User: A lysine sits among the leucines and methionines of a helical stretch in my target, a DUF2383 domain-containing protein from Bacillota. I have a 66-residue minibinder for that site.

Target sequence: MNGNAELLNFVYQNAQMGVNTMKQIIDLVGEGALKEYLRKQLVGYEEFQQKARKMLNENGCDENEIGMLDRLKTYLMINAQTMMDRGEDHIAKMLITGSNMGIVEAVQNRKRYENAEKEILKLMEQLQHFEEKNVEELKKFL

Starting binder: MDEKLKKFGDEVMNMTVDEMIDSLEDIRKDIAEKIDGLSGEEKKDAKIKYKAVTEWIKLLKAYRNN

The two are predicted to dock like this:
């Protein structure tokens, strides 16, 4: 088992959660630097989502819309807590938490499926770096 | 209403899928029962929460059916 589909589905599902989170939170944030940053991140997550879907379809696979339960629970936790406290520092804290979990899982999946195709492993690396940069940028709003 | 949503956020990591759906459906029902008595920003906020909870229920039901 080379893990090609597993890694691509991880990218797709991580990006899908990012898109859904950005869409819900952008409307809660007032006009300013954070909102503009989140609009940029939405575009970034959409690009990962589309690339993962394309690569899955090129390998004869359909994307899996439903990820691991813990990821779904984390998504729900972050979004529920953001509905309760819309301060920019709180939003940044919650988004950093979600991105760090994605980074940990990306590292674990790259190790677990290290024999996957190089193009797919590169996409995983790009996703991990995207989330790492996201954590760095979000600290500016704490 | 906000009390239940806060509790959901605090406890979701320890819930089963069915518990999450039941809790969210109860939250949505509470919002729906109160929304007609709200106005201005409170009503707008309630509509945002109602829409979000509805999407979360859809995600959970899709997960359960796969």
């Amino acid at each position: 088992m080379n893990g090609n589909a597993e890694l691509l589905n991880f990218v797709y599902q991580n990006a899908q959660m990012g898109v859904n989170t950005m869409k819900q939170i952008i409307d809660l944030v007032g006009e300013g630097a954070l909102k503009e940053y989140l609009r940029k991140q939405l575009v970034g997550y959409e690009e990962f989502q589309q690339k993962a879907r394309k690569m899955l379809n090129e390998n004869g696979c359909d994307e899996n819309e439903i990820g691991m339960l813990d990821r779904l629970k984390t998504y729900l936790m972050i979004n529920a807590q953001t509905m309760m406290d819309r301060g920019e520092d709180h939003i940044a804290k919650m988004l950093i938490t979600g991105s760090n979990m994605g980074i940990v899982e990306a590292v674990q999946n790259r190790k677990r499926y290290e024999n996957a195709e190089k193009e797919i492993l590169k996409l995983m690396e790009q996703l991990q770096h995207f989330e790492e940069k996201n954590v760095e940028e979000l600290k500016k709003f704490l | 209403m906000d009390e239940k949503l806060k509790k959901f956020g605090d406890e979701v990591m320890n819930m089963t899928v069915d518990e999450m759906i039941d809790s969210l459906e109860d939250i949505r029902k509470d919002i729906a029962e109160k929304i007609d008595g709200l106005s201005g920003e409170e009503k707008k906020d309630a509509k945002i929460k109602y829409k979000a909870v509805t999407e979360w229920i859809k995600l959970l039901k899709a997960y359960r059916n796969n």

Advisor: That lysine is Lys73, and the target's site runs from Met68 to Arg86, so all lower numbers here belong to the binder. Structures and binding effects alike are computational predictions, with no experiments behind them. Each design is compared with the baseline, the best one so far.

User: What happens with alanine in place of Gly9 and serine in place of Tyr63?

Advisor: The modelled interface improves, and this becomes the baseline. In the first helix, Gly9 only grazes the target, whereas alanine packs against Gln81 and generally stabilizes helices. In the third helix, serine gives up tyrosine's packing on Leu69 and Leu72. Alanine is the likelier benefit, though the edits come together.

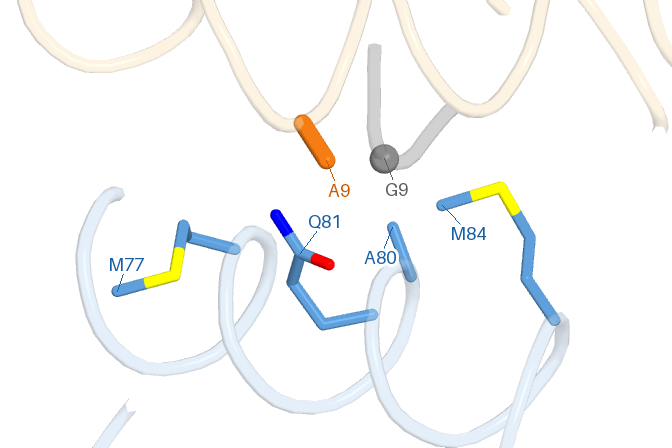
Alanine in place of Gly9 near Met77, Ala80, Gln81 and Met84, with the old side chain gray, the new orange and the target's residues blue. Each close-up shows one of several predicted models, with close polar atoms joined by dashes; some don't hold up in repeat predictions, and the text doesn't count them.

User: And valine in place of Lys49 with proline in place of Trp56?

Advisor: A much weaker binder is expected, with no reliable pose. In the baseline's third helix, Lys49 rests on the target's Met83, and Trp56 spans Leu76, Asn79, Ala80 and Met83. Proline removes that broad ring and probably distorts the helix.

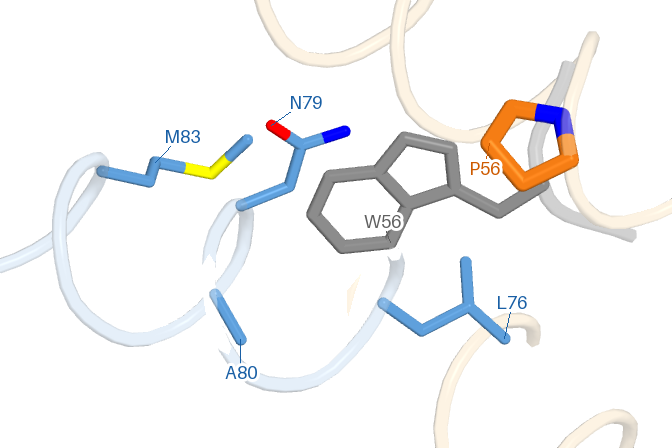
Proline in place of Trp56, overlaid on the earlier pose by Leu76, Asn79, Ala80 and Met83.

User: Leucine in place of Ile27 and phenylalanine in place of Trp56?

Advisor: The modelled interface deteriorates sharply, again without a convincing pose. Ile27, in the second helix, has no lasting target contact, so suspicion falls on the smaller ring covering less of Trp56's patch. An effect of leucine on the fold remains possible.

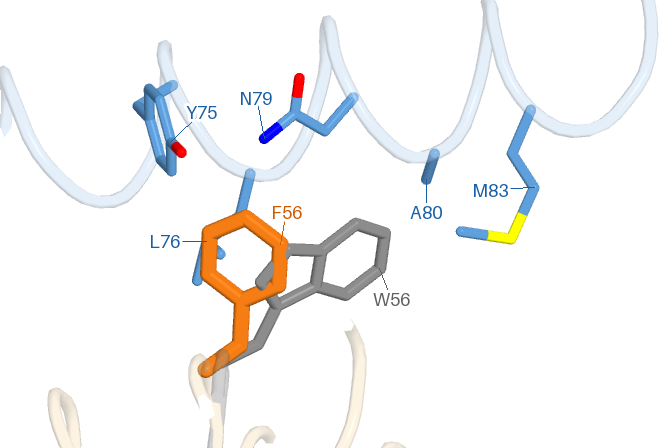
Phenylalanine in place of Trp56, overlaid on the earlier pose near Leu76, Asn79, Ala80 and Met83.

User: How about lysine in place of Ile48, asparagine in place of Lys51 and tyrosine in place of Ser63?

Advisor: This is expected to be a stronger binder, and all three edits join the baseline. Third-helix positions 48 and 51 make no consistent target contact before or after. Serine only brushes Leu72, while the restored tyrosine covers the target's Met68, Leu69 and Leu72, a plausible source of the gain.

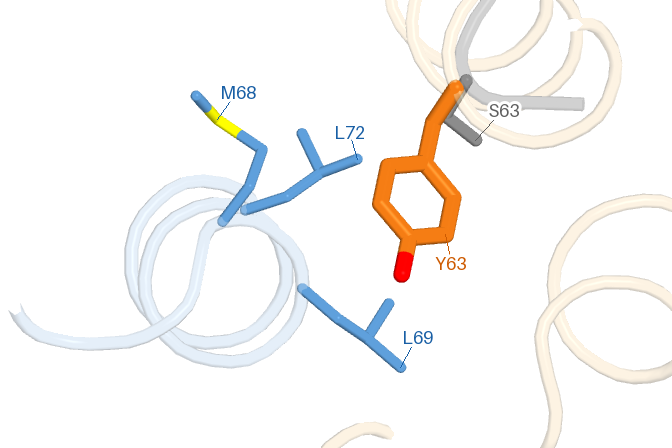
Tyrosine in place of Ser63, beside Met68, Leu69 and Leu72.

User: Glutamine in place of Asn14 and asparagine in place of Lys49?

Advisor: The modelled interface improves, so both are carried forward. The contacts do not explain why: position 14, in the first helix, still skims the target's Lys73, and position 49 still packs on Met83. Removing a positive charge near Arg86 might help.

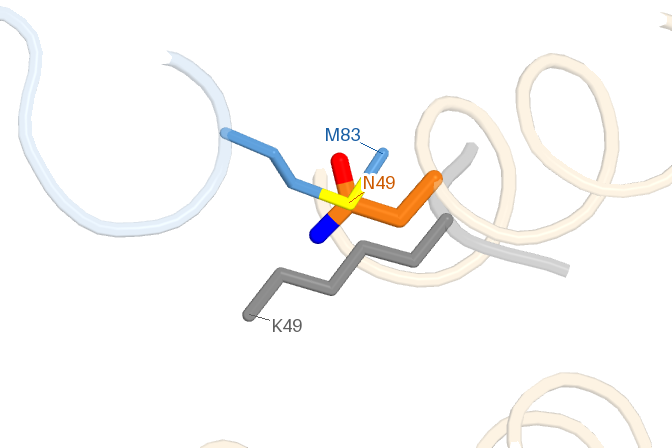
Asparagine in place of Lys49, next to Met83.

User: What about alanine in place of Val17 and phenylalanine in place of Tyr63?

Advisor: The pair is expected to give a weaker binder. Phenylalanine keeps tyrosine's contacts, but alanine, in the second helix, loses valine's hold on the target's Leu69. That lost nonpolar packing is the more visible cost.

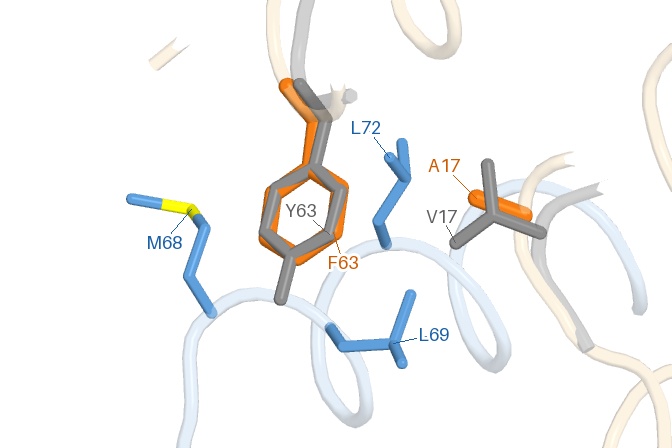
Phenylalanine in place of Tyr63 and alanine in place of Val17, by Met68, Leu69 and Leu72.

User: Methionine in place of Ala9 and alanine in place of Leu59?

Advisor: The modelled interface deteriorates. Methionine reaches beyond Gln81 to Ala80 and Met84, but the binder's Phe8 loses Ala80, possibly through crowding. In the third helix, alanine also surrenders most of Leu59's contact with the target's Leu72 and Tyr75.

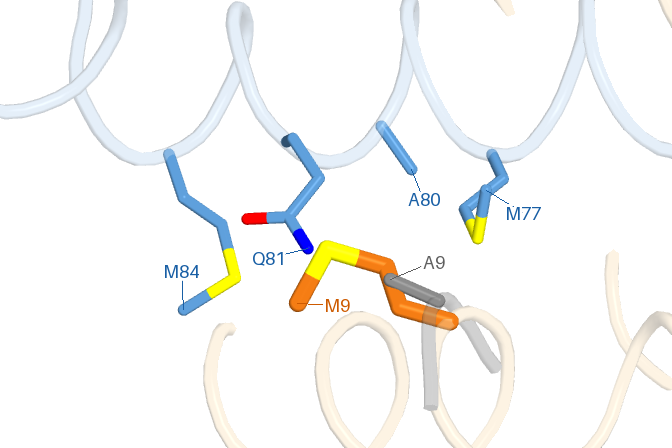
Methionine in place of Ala9, among Met77, Ala80, Gln81 and Met84.

User: Aspartate in place of Val12 and glutamate in place of Leu59?

Advisor: A far weaker binder is expected, and no dependable pose emerges. Val12, in the first helix, packs on the target's Lys73 and Met77, and Leu59 on Leu72 and Tyr75. Both become charged, and burying a carboxylate against Met77 could be especially costly.

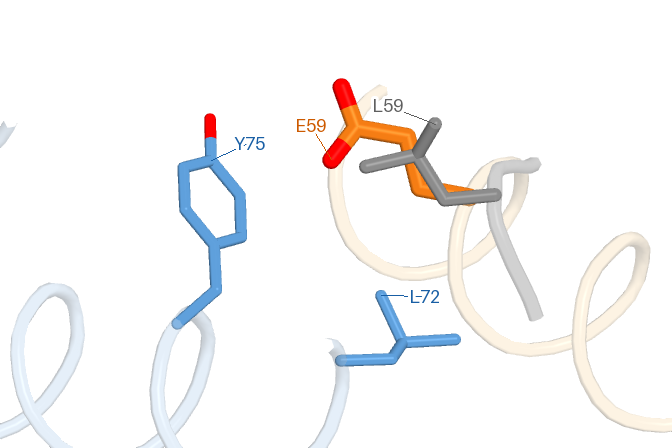
Glutamate in place of Leu59, overlaid on the earlier pose by Leu72 and Tyr75.

User: Valine in place of Leu60 and glutamate in place of Tyr63?

Advisor: The modelled interface holds about level, and the baseline stays. The shorter valine, in the third helix, only grazes the target's Leu72 and Leu76, while glutamate keeps Leu69 and Leu72 but loses Met68. Phe8 and Leu59 also shed contacts, so the thinner packing does not explain the even result.

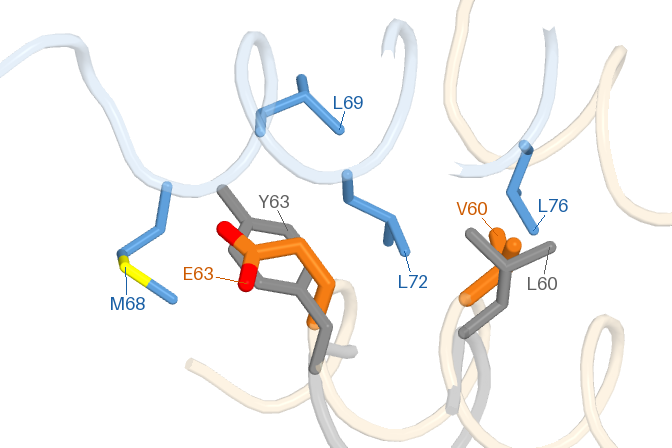
Glutamate in place of Tyr63 and valine in place of Leu60, near Met68, Leu69, Leu72 and Leu76.

User: Tryptophan in place of Asp2, alanine in place of Val12 and lysine in place of Trp56?

Advisor: This design is expected to be a weaker binder. Near the binder's amino terminus, tryptophan packs on Met83 and Met84, where aspartate hardly touches. However, alanine loses Met77, and lysine, despite keeping Leu76 and hydrogen bonding to Asn79, loses Ala80 and Met83. The central losses probably outweigh the peripheral gain.

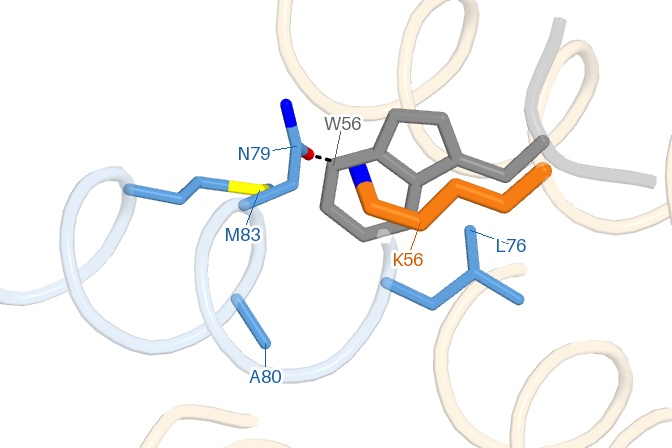
Lysine in place of Trp56, with Leu76, Asn79, Ala80 and Met83.

User: Tyrosine in place of Val12 and glutamate in place of Met15?

Advisor: The modelled interface deteriorates severely, leaving no trustworthy pose. Tyrosine may be too bulky for valine's space against the target's Lys73 and Met77. Met15, in a loop, hydrogen bonds to Lys73 through its backbone, which glutamate could also do unless it shifts the loop.

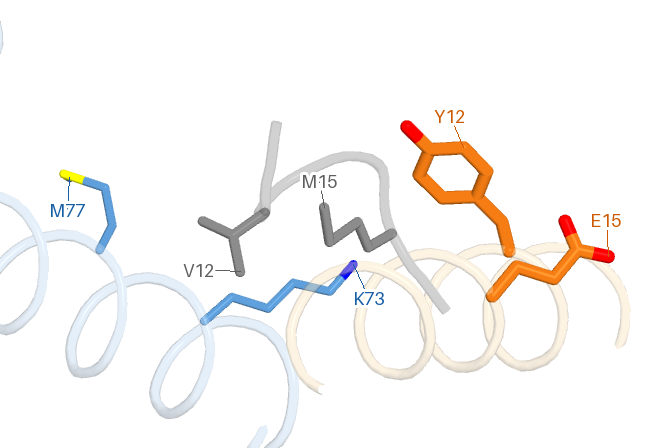
Tyrosine in place of Val12 and glutamate in place of Met15, overlaid on the earlier pose by Lys73 and Met77.

User: Valine in place of Ala9 and leucine in place of Tyr63?

Advisor: The expectation is a much weaker binder, with no settled pose. Valine branches close to the backbone and may fit poorly where alanine meets the target's Gln81. Leucine also removes the ring lying on Met68, Leu69 and Leu72, so this design alone cannot assign blame.

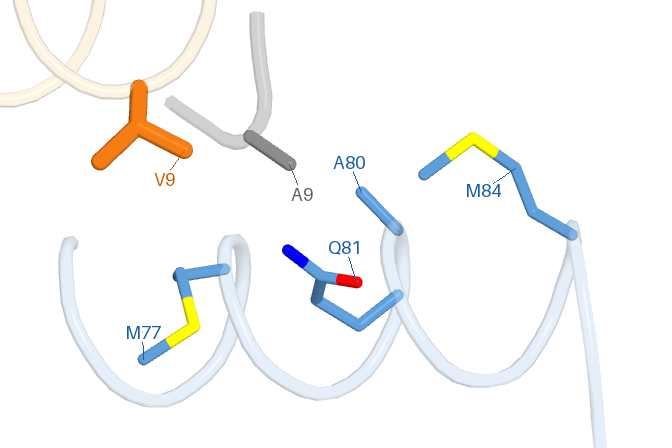
Valine in place of Ala9, overlaid on the earlier pose near Met77, Ala80, Gln81 and Met84.

User: Valine in place of Leu5 and valine in place of Asn49?

Advisor: The modelled interface deteriorates. In the first helix, position 5 keeps the target's Ala80 and Met84 but loses Met83, which position 49 still touches. The binder's Ala9 gains Ala80 and Asp10 hydrogen bonds to Gln81, while Leu59 loses Tyr75. Leucine's longer reach may matter.

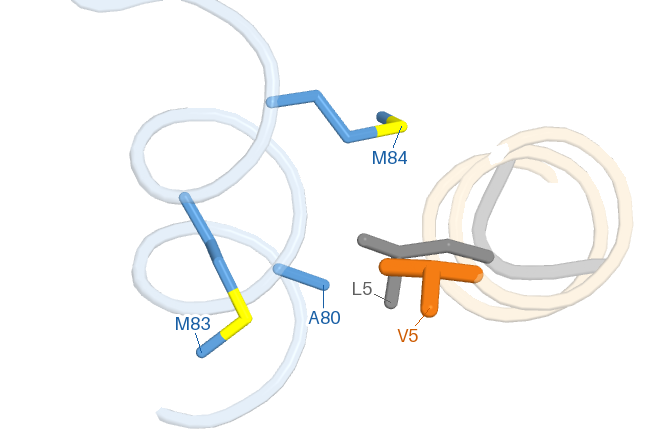
Valine in place of Leu5, beside Ala80, Met83 and Met84.

User: Lysine in place of Met13 and lysine in place of Glu33?

Advisor: Expected binding is essentially unchanged, so neither is kept. Position 13, in the first helix, stops packing on the target's Lys73 but retains its backbone hydrogen bond, which may be the more useful contact. Position 33, in the second helix, has no regular target contact either way.

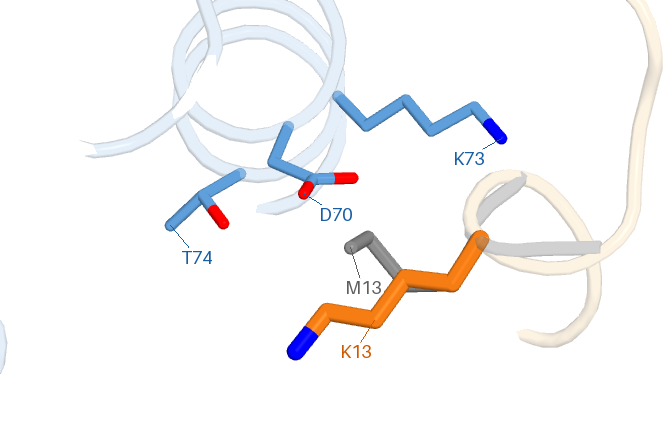
Lysine in place of Met13, near Asp70, Lys73 and Thr74.

User: Glutamine in place of Leu59 and leucine in place of Tyr63?

Advisor: The modelled interface neither improves nor deteriorates appreciably. Glutamine only brushes the target's Leu72 and Tyr75, and leucine keeps Met68 and Leu69 but loses Leu72. Since leucine is tolerated here, valine at position 9 looks the likelier cause of the earlier lost pose.

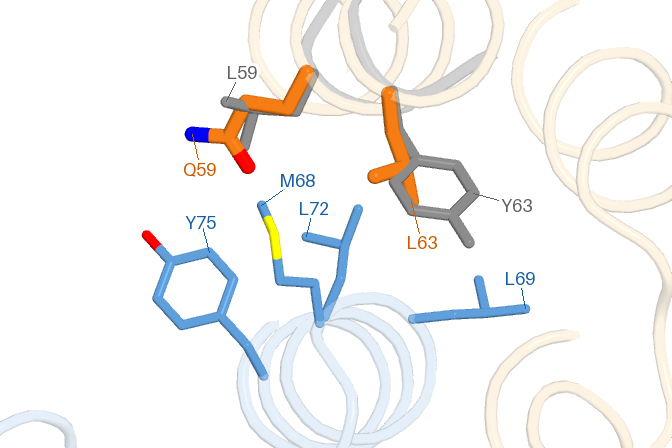
Leucine in place of Tyr63 and glutamine in place of Leu59, by Met68, Leu69, Leu72 and Tyr75.

User: Asparagine in place of Asp2, asparagine in place of Gln14 and aspartate in place of Leu59?

Advisor: A comparable binder is expected, and the baseline stands. Positions 2 and 14 still only skim the target's Met84 and Lys73, respectively. Aspartate loses Tyr75 and merely grazes Leu72. Position 59 thus seems to accept an acid, pointing to position 12 in the earlier acidic pair.

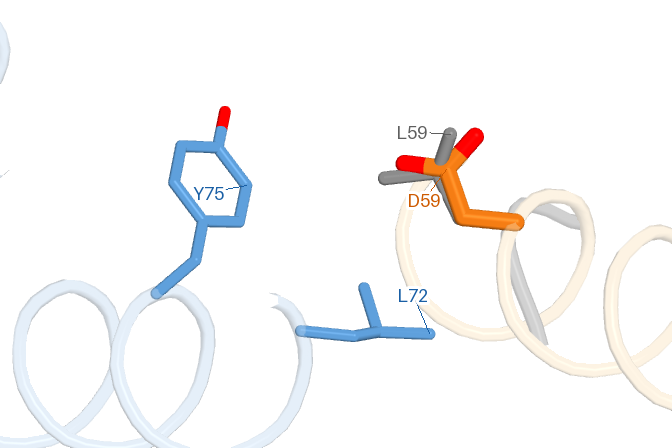
Aspartate in place of Leu59, next to Leu72 and Tyr75.

User: Tryptophan in place of Lys6, asparagine in place of Asp10 and glutamine in place of Met20?

Advisor: The modelled interface deteriorates greatly. In the first helix, position 6 loses its packing on the target's Met84, and position 10 its light touch on Gln81. In the second, Met20's packing on Lys73 gives way to glancing contacts with Leu69 and Lys73. Several anchors appear to loosen together.

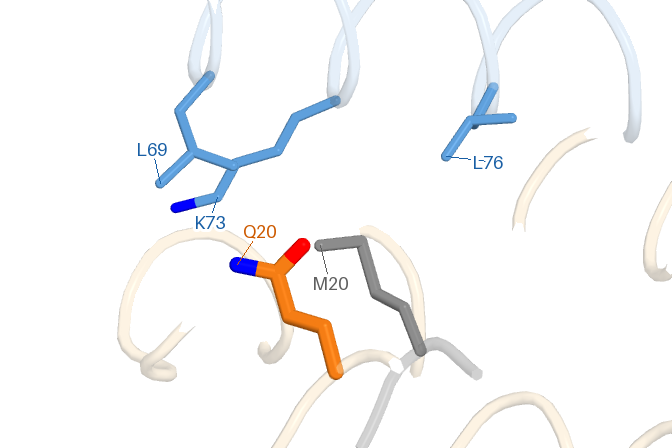
Glutamine in place of Met20, near Leu69, Lys73 and Leu76.

User: Alanine in place of Leu5, proline in place of Lys6 and proline in place of Met13?

Advisor: This is expected to be a far weaker binder, with no credible pose. The original residues meet the target's Ala80, Met83, Met84 and Lys73. Alanine offers less packing surface, and two prolines probably disrupt the helix that presents these contacts.

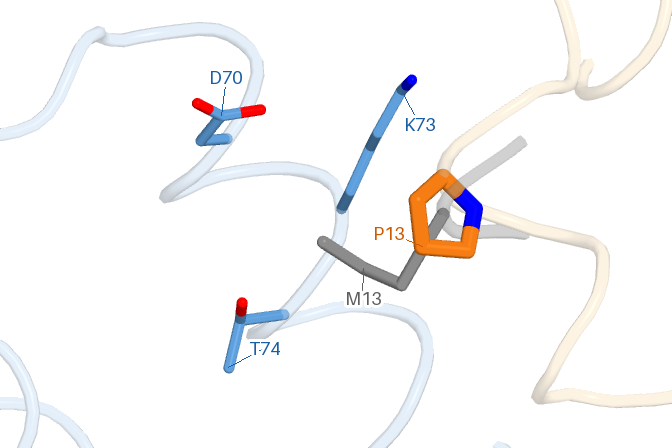
Proline in place of Met13, overlaid on the earlier pose by Asp70, Lys73 and Thr74.

User: Histidine in place of Asp2 and leucine in place of Ala9?

Advisor: The modelled interface deteriorates. Histidine packs on the target's Met84, leucine adds Met77 and Ala80 to Gln81, and the binder's Val12 gains a backbone hydrogen bond to Lys73. Yet Phe8 loses Ala80, as with methionine at position 9, suggesting that extra bulk there displaces a neighbor.

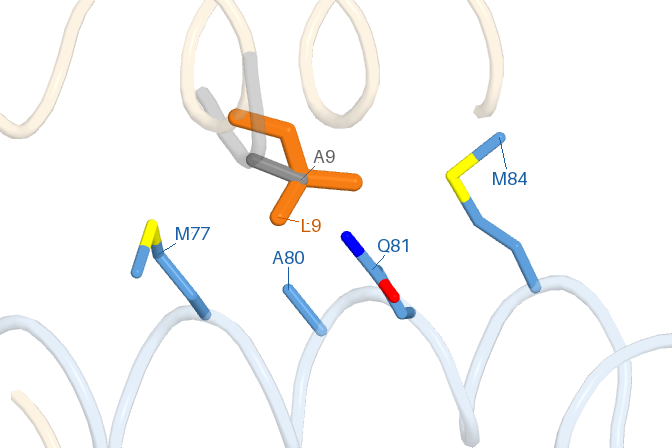
Leucine in place of Ala9, among Met77, Ala80, Gln81 and Met84.

User: Which design comes out best, and what does this target want?

Advisor: The best is the baseline carrying Ala9, Gln14, Lys48, Asn49 and Asn51, with Tyr63 restored. It has a confidently modelled interface and is expected to be a much stronger binder than the start, although its Lys48 lies near the target's like-charged Arg86.

Best binder: MDEKLKKFADEVMQMTVDEMIDSLEDIRKDIAEKIDGLSGEEKKDAKKNYNAVTEWIKLLKAYRNN

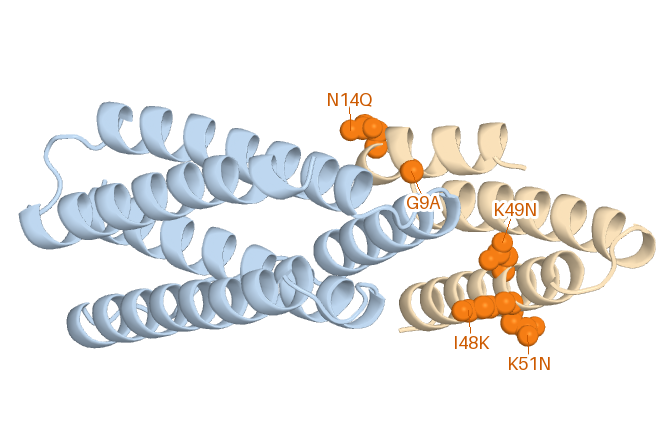
The final complex, with the target pale blue, the binder pale orange and side chains that differ from the start as orange spheres.

Advisor: Edits always come in groups, so individual preferences are inferences. The predictions favor tryptophan at binder position 56 across the target's Leu76, Asn79, Ala80 and Met83, leucine at 5 against Met83 and Met84, and Phe8 on Leu76 and Ala80. They favor a small alanine at 9 and a compact, nonpolar valine at 12.

They also favor keeping Val17 on Leu69, Lys6 on Met84, Met20 on Lys73, and the backbone hydrogen bonds from positions 13 and 15 to Lys73. Tyrosine suits position 63, though it and positions 59 and 60 tolerate some change. The predictions argue against helix-breaking prolines, bulk at 9, charge or a large ring at 12, and replacing Trp56.